The target was a DinB family protein from Chloroflexota: MTTWGARFYGDPCRECGYSWAISPEEATALILDAPRRYAELLDSADGSARHPDLTWSVKAYVSHVADNLRTWAERIVSATTAGQTLVRPFEQDDLAEVRGYEHMALETALWSLGHSANIWADAVAGIDDLDLVLEHPERGMLSLAEVILTVAHDTAHHEWDIRRSLGS

The starting design was a 66-residue minibinder: SLEEFLRPIIEVLIEILEKSGDKGVFPYIMAVDDIIQKNKELLSKEFFEFFEELLAKGRKVMEHSN

Modelled complex:
Amino acid sequence: MTTWGARFYGDPCRECGYSWAISPEEATALILDAPRRYAELLDSADGSARHPDLTWSVKAYVSHVADNLRTWAERIVSATTAGQTLVRPFEQDDLAEVRGYEHMALETALWSLGHSANIWADAVAGIDDLDLVLEHPERGMLSLAEVILTVAHDTAHHEWDIRRSLGS
Amino acid sequence: SLEEFLRPIIEVLIEILEKSGDKGVFPYIMAVDDIIQKNKELLSKEFFEFFEELLAKGRKVMEHSN
């Protein structure tokens, strides 16, 4: 498979080790497991740690991953129910500021991640055709199969960012 | 040569990423990647390393995936 992500980040990802060769089913399982993995990783943490190479604290990345799940779930549902295949990206730093990622308690962000994973699962369950294509102005043409792999990478990549922020 | 044709394009894309971080360049980066992958035998090792410089700068801009 030669997805945009595999070419751009490497396969496996040069930083986090995520394999782009997994199936959409395997990628969905990784996404649904993310709330458990993040909760275990962050047990007894306050979320304020920040790696000097990164823009955000740990808790901000948890909110980002949660919101990214909901955003992509909405994009999927809009495509599968209404034929809306043109994606409008967000400026992620603006979104972080508006939603207060750096001021939200870690426990709230983790709850949001769990809730967002359920919303994601419902959106994926509604897909009839994994070959349906979305048009993304930054990423180009993405099939829904590629979207699932890309979202799974987001959960794995930011889990890696969190680990290095914690020093482990 | 193909390297001579592509090099100024890559330099412009690097400059845009460095000055503005404009994510609108990513489709152009991937178009260059496609040309490179289809013509590997015409390209030097040094040129591949130069292209990897562009990809690395792009990955830094994409820190908060969208």

On the target, the site ran from a helix bearing Trp4, Arg7, Phe8 and Tyr9, past the loop from His136 to Arg139, to a mixed aromatic and polar region around Trp56, Tyr61 and Asp93. The binder met it with helices 2 and 3 and a C-terminal tail, residues 63 to 66. All structures and effects on binding described here were computational predictions, not measurements. Each mutant was built on, and compared with, the best design so far, called the reference.

The first mutant, D33Y/E63Q, was computed to be favorable and became the reference. On helix 2, Tyr33 lay against target Arg7, where the aspartate had formed a salt bridge. In the tail, Gln63 kept the hydrogen bond to target Tyr61 and gave up those to Thr55, gaining contact with Leu54 and a backbone hydrogen bond to His158. Either change could have supplied the improvement.

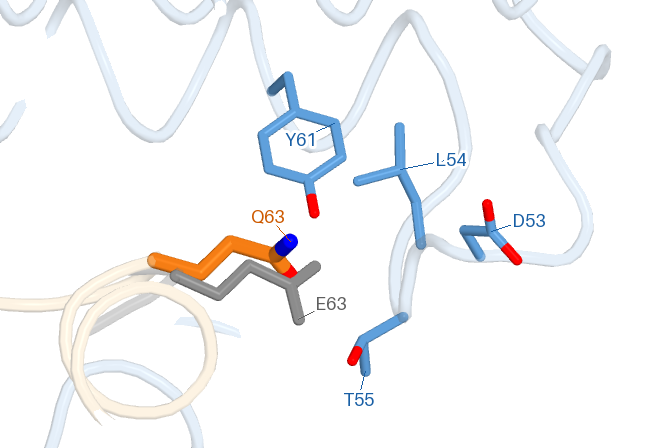
E63Q beside target Asp53, Leu54, Thr55 and Tyr61, with the old side chain gray, the new one orange and target residues blue. In every panel, a dashed line is a polar contact in that particular model; the text goes by what most predictions agree on, which may be fewer bonds.

K23L/D34L was computed to be strongly unfavorable, and the mutant could not be placed reliably on the target. In the reference, these helix 2 residues faced charged partners: Lys23 rested against target Glu138, and Asp34 paired with target Arg7. Leucine complements neither charge, which may explain the result.

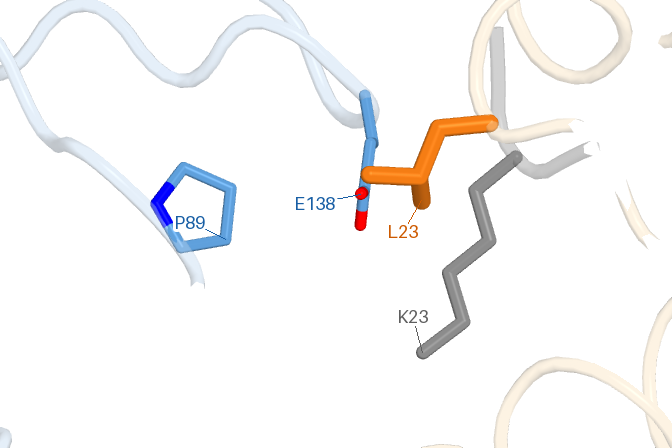
K23L near target Pro89 and Glu138, with the mutant laid onto the earlier design's pose.

For R59Q/Q63A, the computed effect was also very unfavorable. On helix 3, Gln59 stayed against target Phe8 and Tyr9, but exchanged the arginine's salt bridge to target Glu15 for a hydrogen bond to Arg14. Ala63 lost the glutamine's hydrogen bonds, and the rest of the tail shed contacts with target Tyr61, Arg139 and Pro89. A looser tail plausibly contributed.

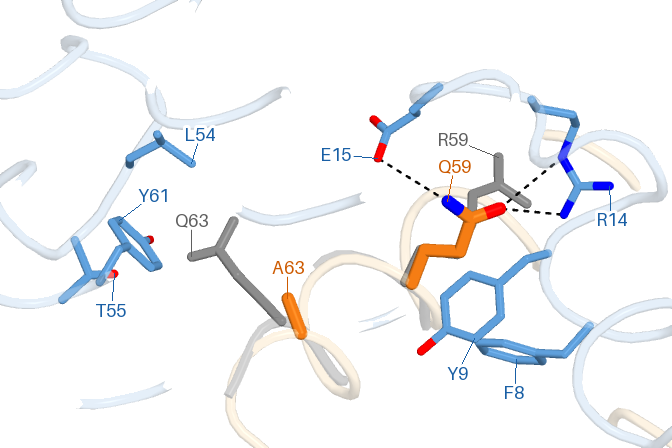
R59Q/Q63A with target Phe8, Tyr9, Arg14, Glu15 and Tyr61.

E52K/L55I, both on helix 3, was computed to be unfavorable. Reversing the charge at 52 removed a salt bridge to target Arg14, and the lysine found no lasting partner. Ile55 only grazed target Phe8, where leucine had packed against the ring, perhaps because isoleucine branches closer to the backbone.

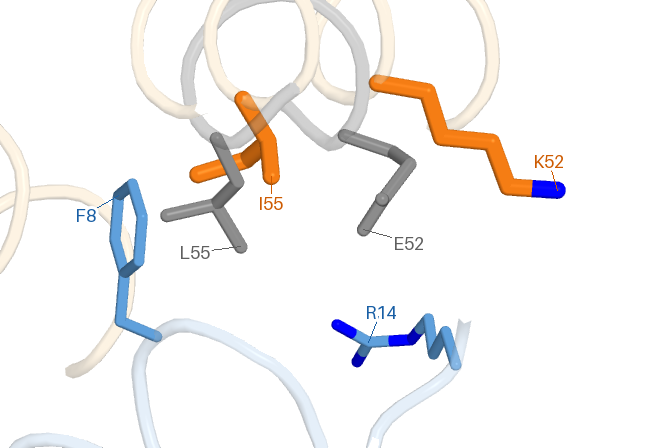
E52K/L55I beside target Phe8 and Arg14.

The helix 2 pair P27K/D34E came out unfavorable in the computation. Lys27, like the proline, made only glancing contact with target Glu138, and Glu34 preserved the salt bridge to target Arg7. Binder Arg59 and Gln63 even gained hydrogen bonds to the target backbone, so the contacts did not explain the decline.

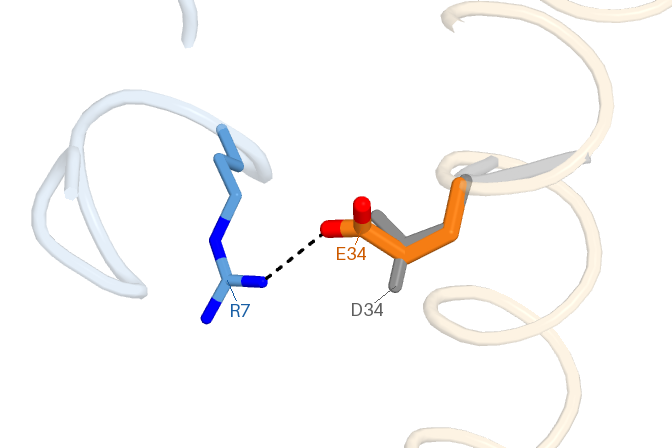
D34E next to target Arg7.

F26E/S65N was computed to be highly unfavorable, with no dependable binding arrangement predicted. Phe26 on helix 2 had rested on target Phe8, while Ser65 in the tail had hydrogen-bonded to target Arg139. Putting a carboxylate against an aromatic ring was probably costly, although the tail change may have shared the blame.

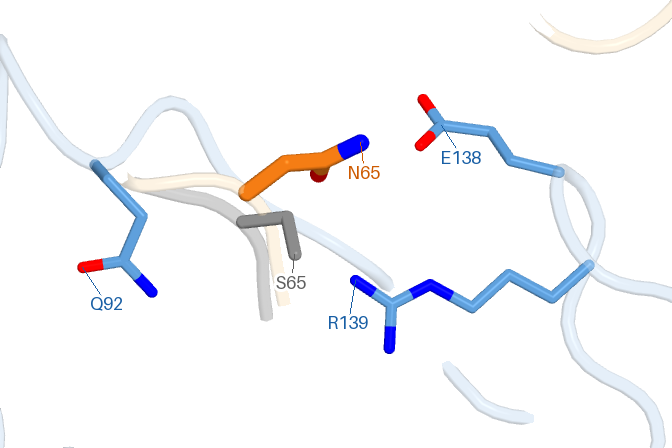
S65N among target Gln92, Glu138 and Arg139.

The computed outcome of E52Q/H64Y was unfavorable. Gln52 reduced the salt bridge with target Arg14 to a hydrogen bond. Tyr64 still reached target Trp56, Gln92 and Asp93, but lacked the histidine's contacts with Thr55 and Tyr61. Binder Ser65 and Asn66 also switched hydrogen-bond partners, suggesting that the larger ring had displaced the tail.

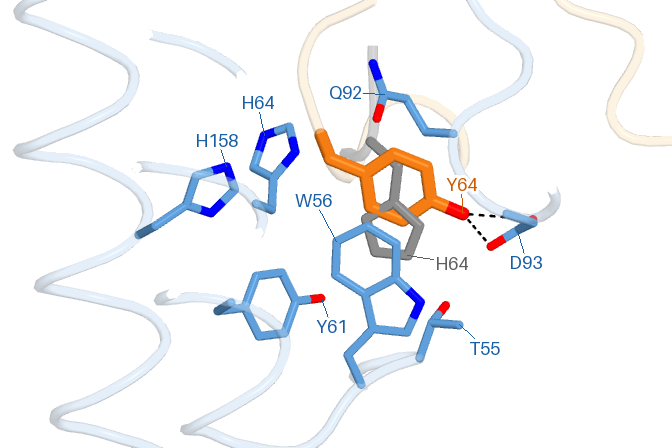
Binder H64Y with target Thr55, Trp56, Tyr61, His64, Gln92 and Asp93.

F26I/Q37E was computed to be favorable, and both changes were carried forward. Ile26 kept the contact with target Phe8 and added one with Glu138, which binder Met62 now touched as well. Binder Arg59 regained a hydrogen bond to the target Phe8 backbone, while Gln63 lost its bond to target Tyr61. Position 37, further along helix 2, had no persistent contact before or after. A better fit around Ile26 was thus a reasonable explanation, but the added charge was not tested separately.

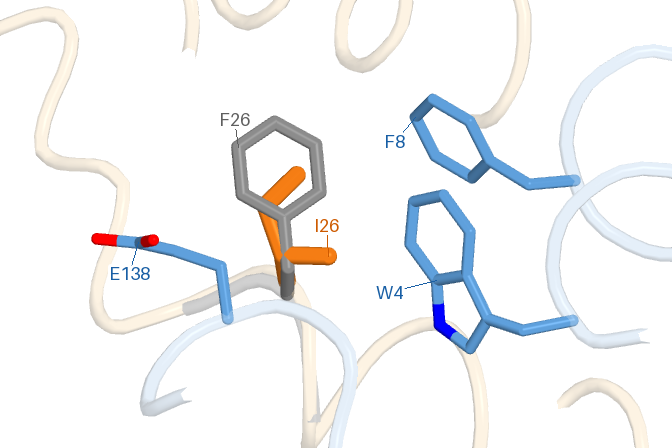
F26I with target Trp4, Phe8 and Glu138.

Against this new reference, P27K/L43F was computed to be neutral and was not kept. Lys27 lay against target Pro137 and hydrogen-bonded to the backbone there and at Glu138, but binder Ile26 and Met62 came away from Glu138. These gains and losses may have cancelled. Position 43, in a binder loop, had no stable target contact with either side chain.

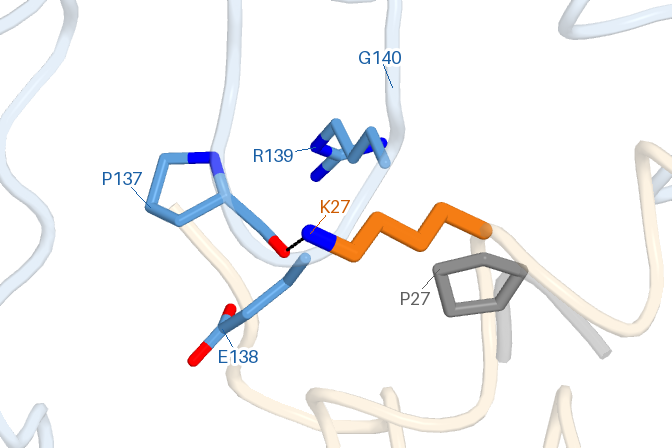
P27K beside the target loop from Pro137 to Gly140.

E15S/P27K likewise made essentially no computed difference, and the reference stood. Binder position 15, on helix 1, did not engage the target in either form. Lys27 repeated its bonds to the target loop, and Ile26 and Met62 again lost target Glu138, consistent with one way of holding this loop replacing another.

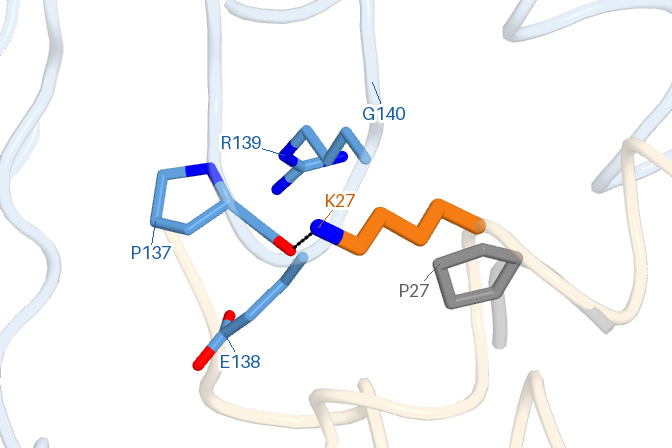
P27K in the E15S/P27K mutant, with target Pro137, Glu138, Arg139 and Gly140.

M30R/Q63R was computed to be markedly unfavorable. Met30 on helix 2 had spanned target Trp4, Arg7 and Phe8; the arginine kept Trp4 but turned toward Arg139 and Gly140. Arg63 leaned on target Leu54, while binder Asn66 lost hydrogen bonds to target Arg75 and Phe90. Poorer cover of the aromatic patch and extra positive charge near the target's arginines were both plausible causes.

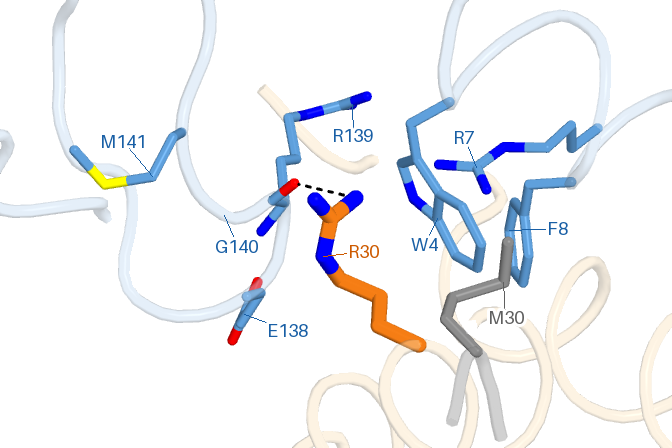
M30R with target Trp4, Arg7, Phe8 and residues Glu138 to Met141.

With P27K/Q63H the computed effect was about neutral, so neither change was adopted. This time Lys27 held no consistent contact. His63 only brushed the target near Tyr61 and His158, much as the glutamine did in the reference, suggesting that position 63 contributed little by this stage.

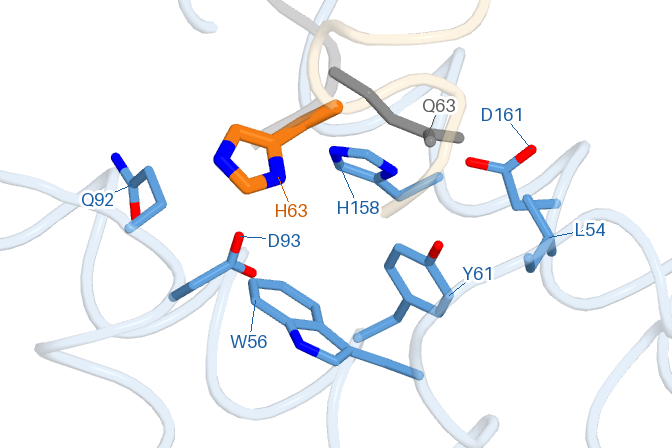
Q63H with target Leu54, Tyr61, Asp93, His158 and Asp161.

The single change I26R was computed to be strongly unfavorable. Arg26 formed a salt bridge with target Glu138 and touched Trp4, but left Phe8, and binder Lys23, Pro27 and Met62 all lost their packing against Glu138. The new ion pair apparently could not replace that close fit. Together with the earlier mutant containing Glu26, this pointed to a hydrophobic preference here.

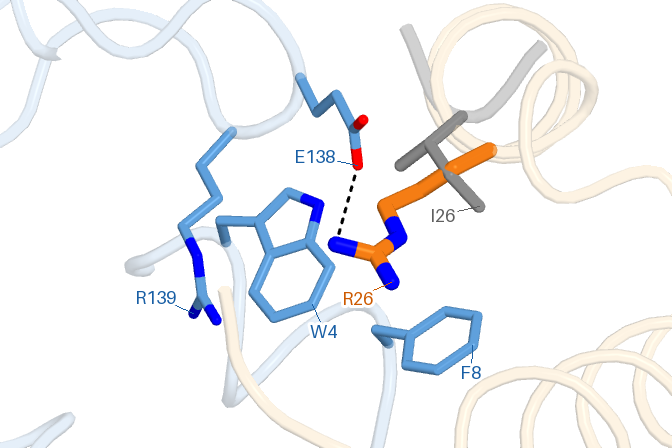
I26R among target Trp4, Phe8, Glu138 and Arg139.

In the tail, Q63V/N66Q was computed to be unfavorable. Val63 made the same faint contacts as the glutamine. Asn66, however, had hydrogen-bonded to target Arg75, Phe90 and His136, whereas Gln66 merely skimmed Asn68, Trp72 and Arg139. Release of this terminal anchor seemed the likelier cause.

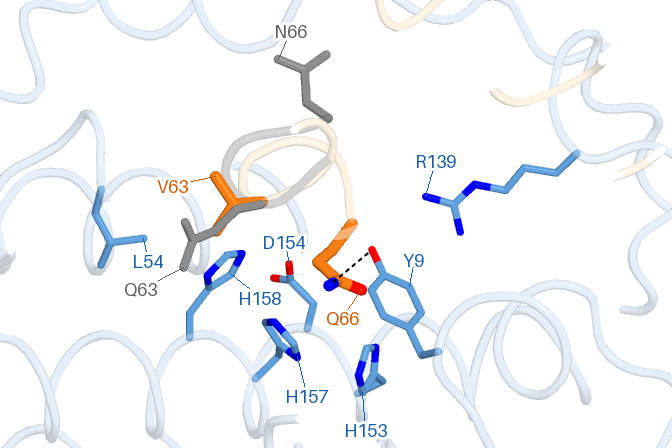
Q63V/N66Q near target Tyr9, Leu54, Arg139 and His158, with the old binder laid onto the new pose.

L55Q/R59Y had a large unfavorable computed effect. Gln55 left target Phe8 and scarcely reached Arg14. Tyr59 still lay against target Phe8 and Tyr9 and hydrogen-bonded to Arg14, but lacked the arginine's bond to the Phe8 backbone. As with Gln59, any relief of repulsion from target Arg14 appeared too small to offset what the mutant lost.

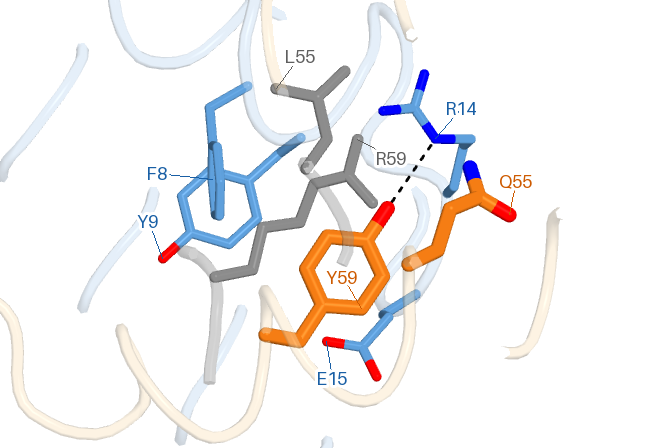
L55Q/R59Y with target Phe8, Tyr9, Arg14 and Glu15.

M30R/R59E was computed to be severely unfavorable and gave no trustworthy model of the complex. A glutamate at 59 could in principle complement target Arg14, but both replaced side chains had covered target Phe8. Disturbing that patch from both helices at once may have been too much.

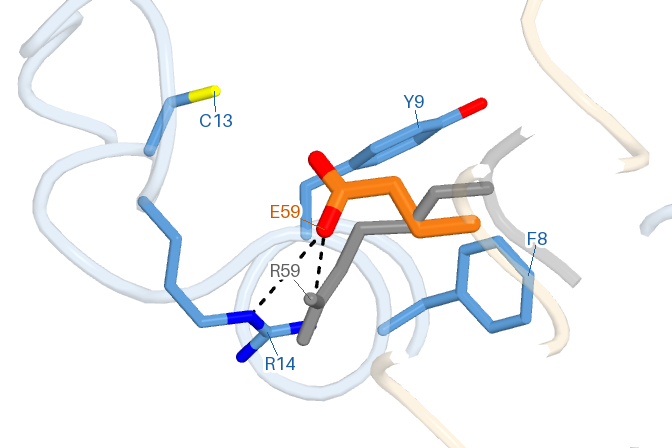
R59E near target Phe8, Tyr9, Cys13 and Arg14.

The computation was very unfavorable for M30R/H64R too. Arg30 again abandoned target Arg7 and Phe8 for the loop around Arg139. Arg64 kept much of the histidine's packing and formed a salt bridge with target Asp93, though it lost the hydrogen bond to Tyr61. Every mutant with Arg30 fared much worse, which cast suspicion on it, but it was never tried alone.

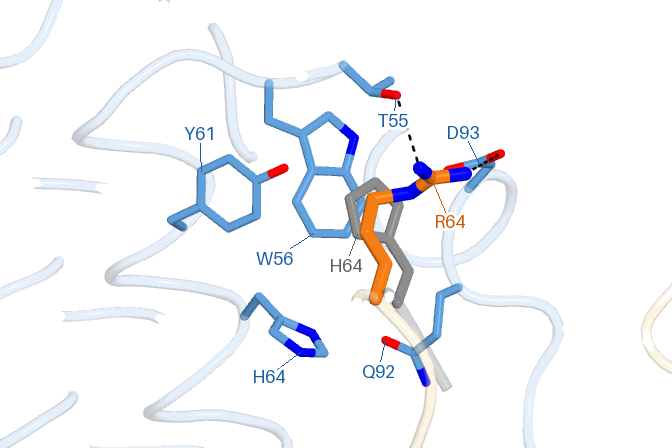
Binder H64R with target Thr55, Trp56, Tyr61, His64, Gln92 and Asp93.

N66V on its own was computed to be favorable and became the reference. Val66 retained the backbone hydrogen bonds to target Arg75 and His136. It gave up the asparagine's side-chain bonds and settled against target Asn68, Thr71 and Trp72, still touching Gln92. With the backbone held, a compact nonpolar group apparently suited this surface better than an amide.

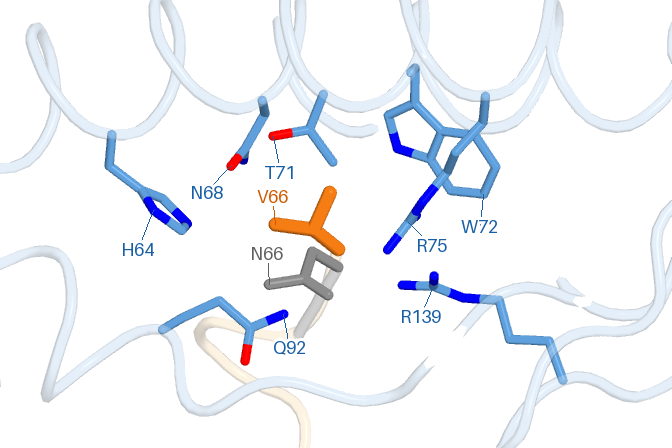
N66V with target Asn68, Thr71, Trp72, Arg75 and Gln92.

That mutant was the best design overall, and its combined changes, F26I/D33Y/Q37E/E63Q/N66V, were computed to be strongly favorable relative to the start. Its sequence was: SLEEFLRPIIEVLIEILEKSGDKGVIPYIMAVYDIIEKNKELLSKEFFEFFEELLAKGRKVMQHSV

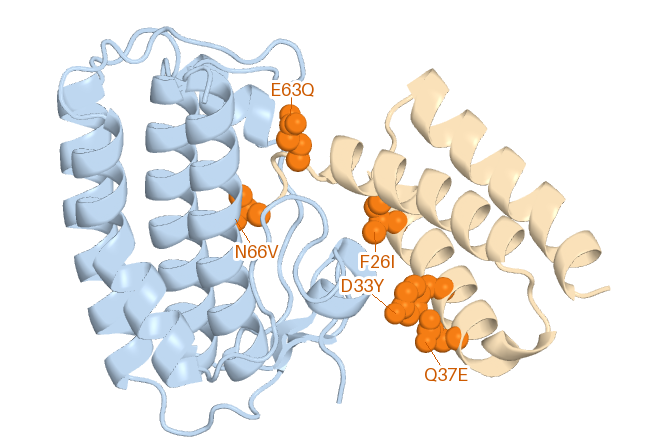
The whole final complex, with the target pale blue, the binder pale orange and side chains that differ from the start as orange spheres.

The final interface was modelled with confidence. Along the helices, the predictions favored nonpolar cover for target Trp4 and Phe8, supplied by binder Ile26, Met30, Leu55 and Met62, with Arg59 lying across target Phe8 and Tyr9 and bonding to the backbone. Around that core they favored complementary residues: Asp34 and Tyr33 at target Arg7, Glu52 at target Arg14, and Lys23 at target Glu138. In the tail, they favored His64 for hydrogen bonds to target Tyr61 and Asp93, a small polar Ser65 at target Arg139, and a compact hydrophobic Val66 against target Trp72. Position 63 accommodated glutamine or histidine.

Only the preferences at 26 and 66 were supported by single changes; the others were inferred from pairs or from contacts alone. Within that limit, the predictions argued against charge at 26 or 30, against removing the charges at 23, 34, 52 and 59, and against larger side chains at 64 to 66. A new salt bridge or hydrogen bond brought no predicted gain when packing against target Phe8 was lost in the same mutant.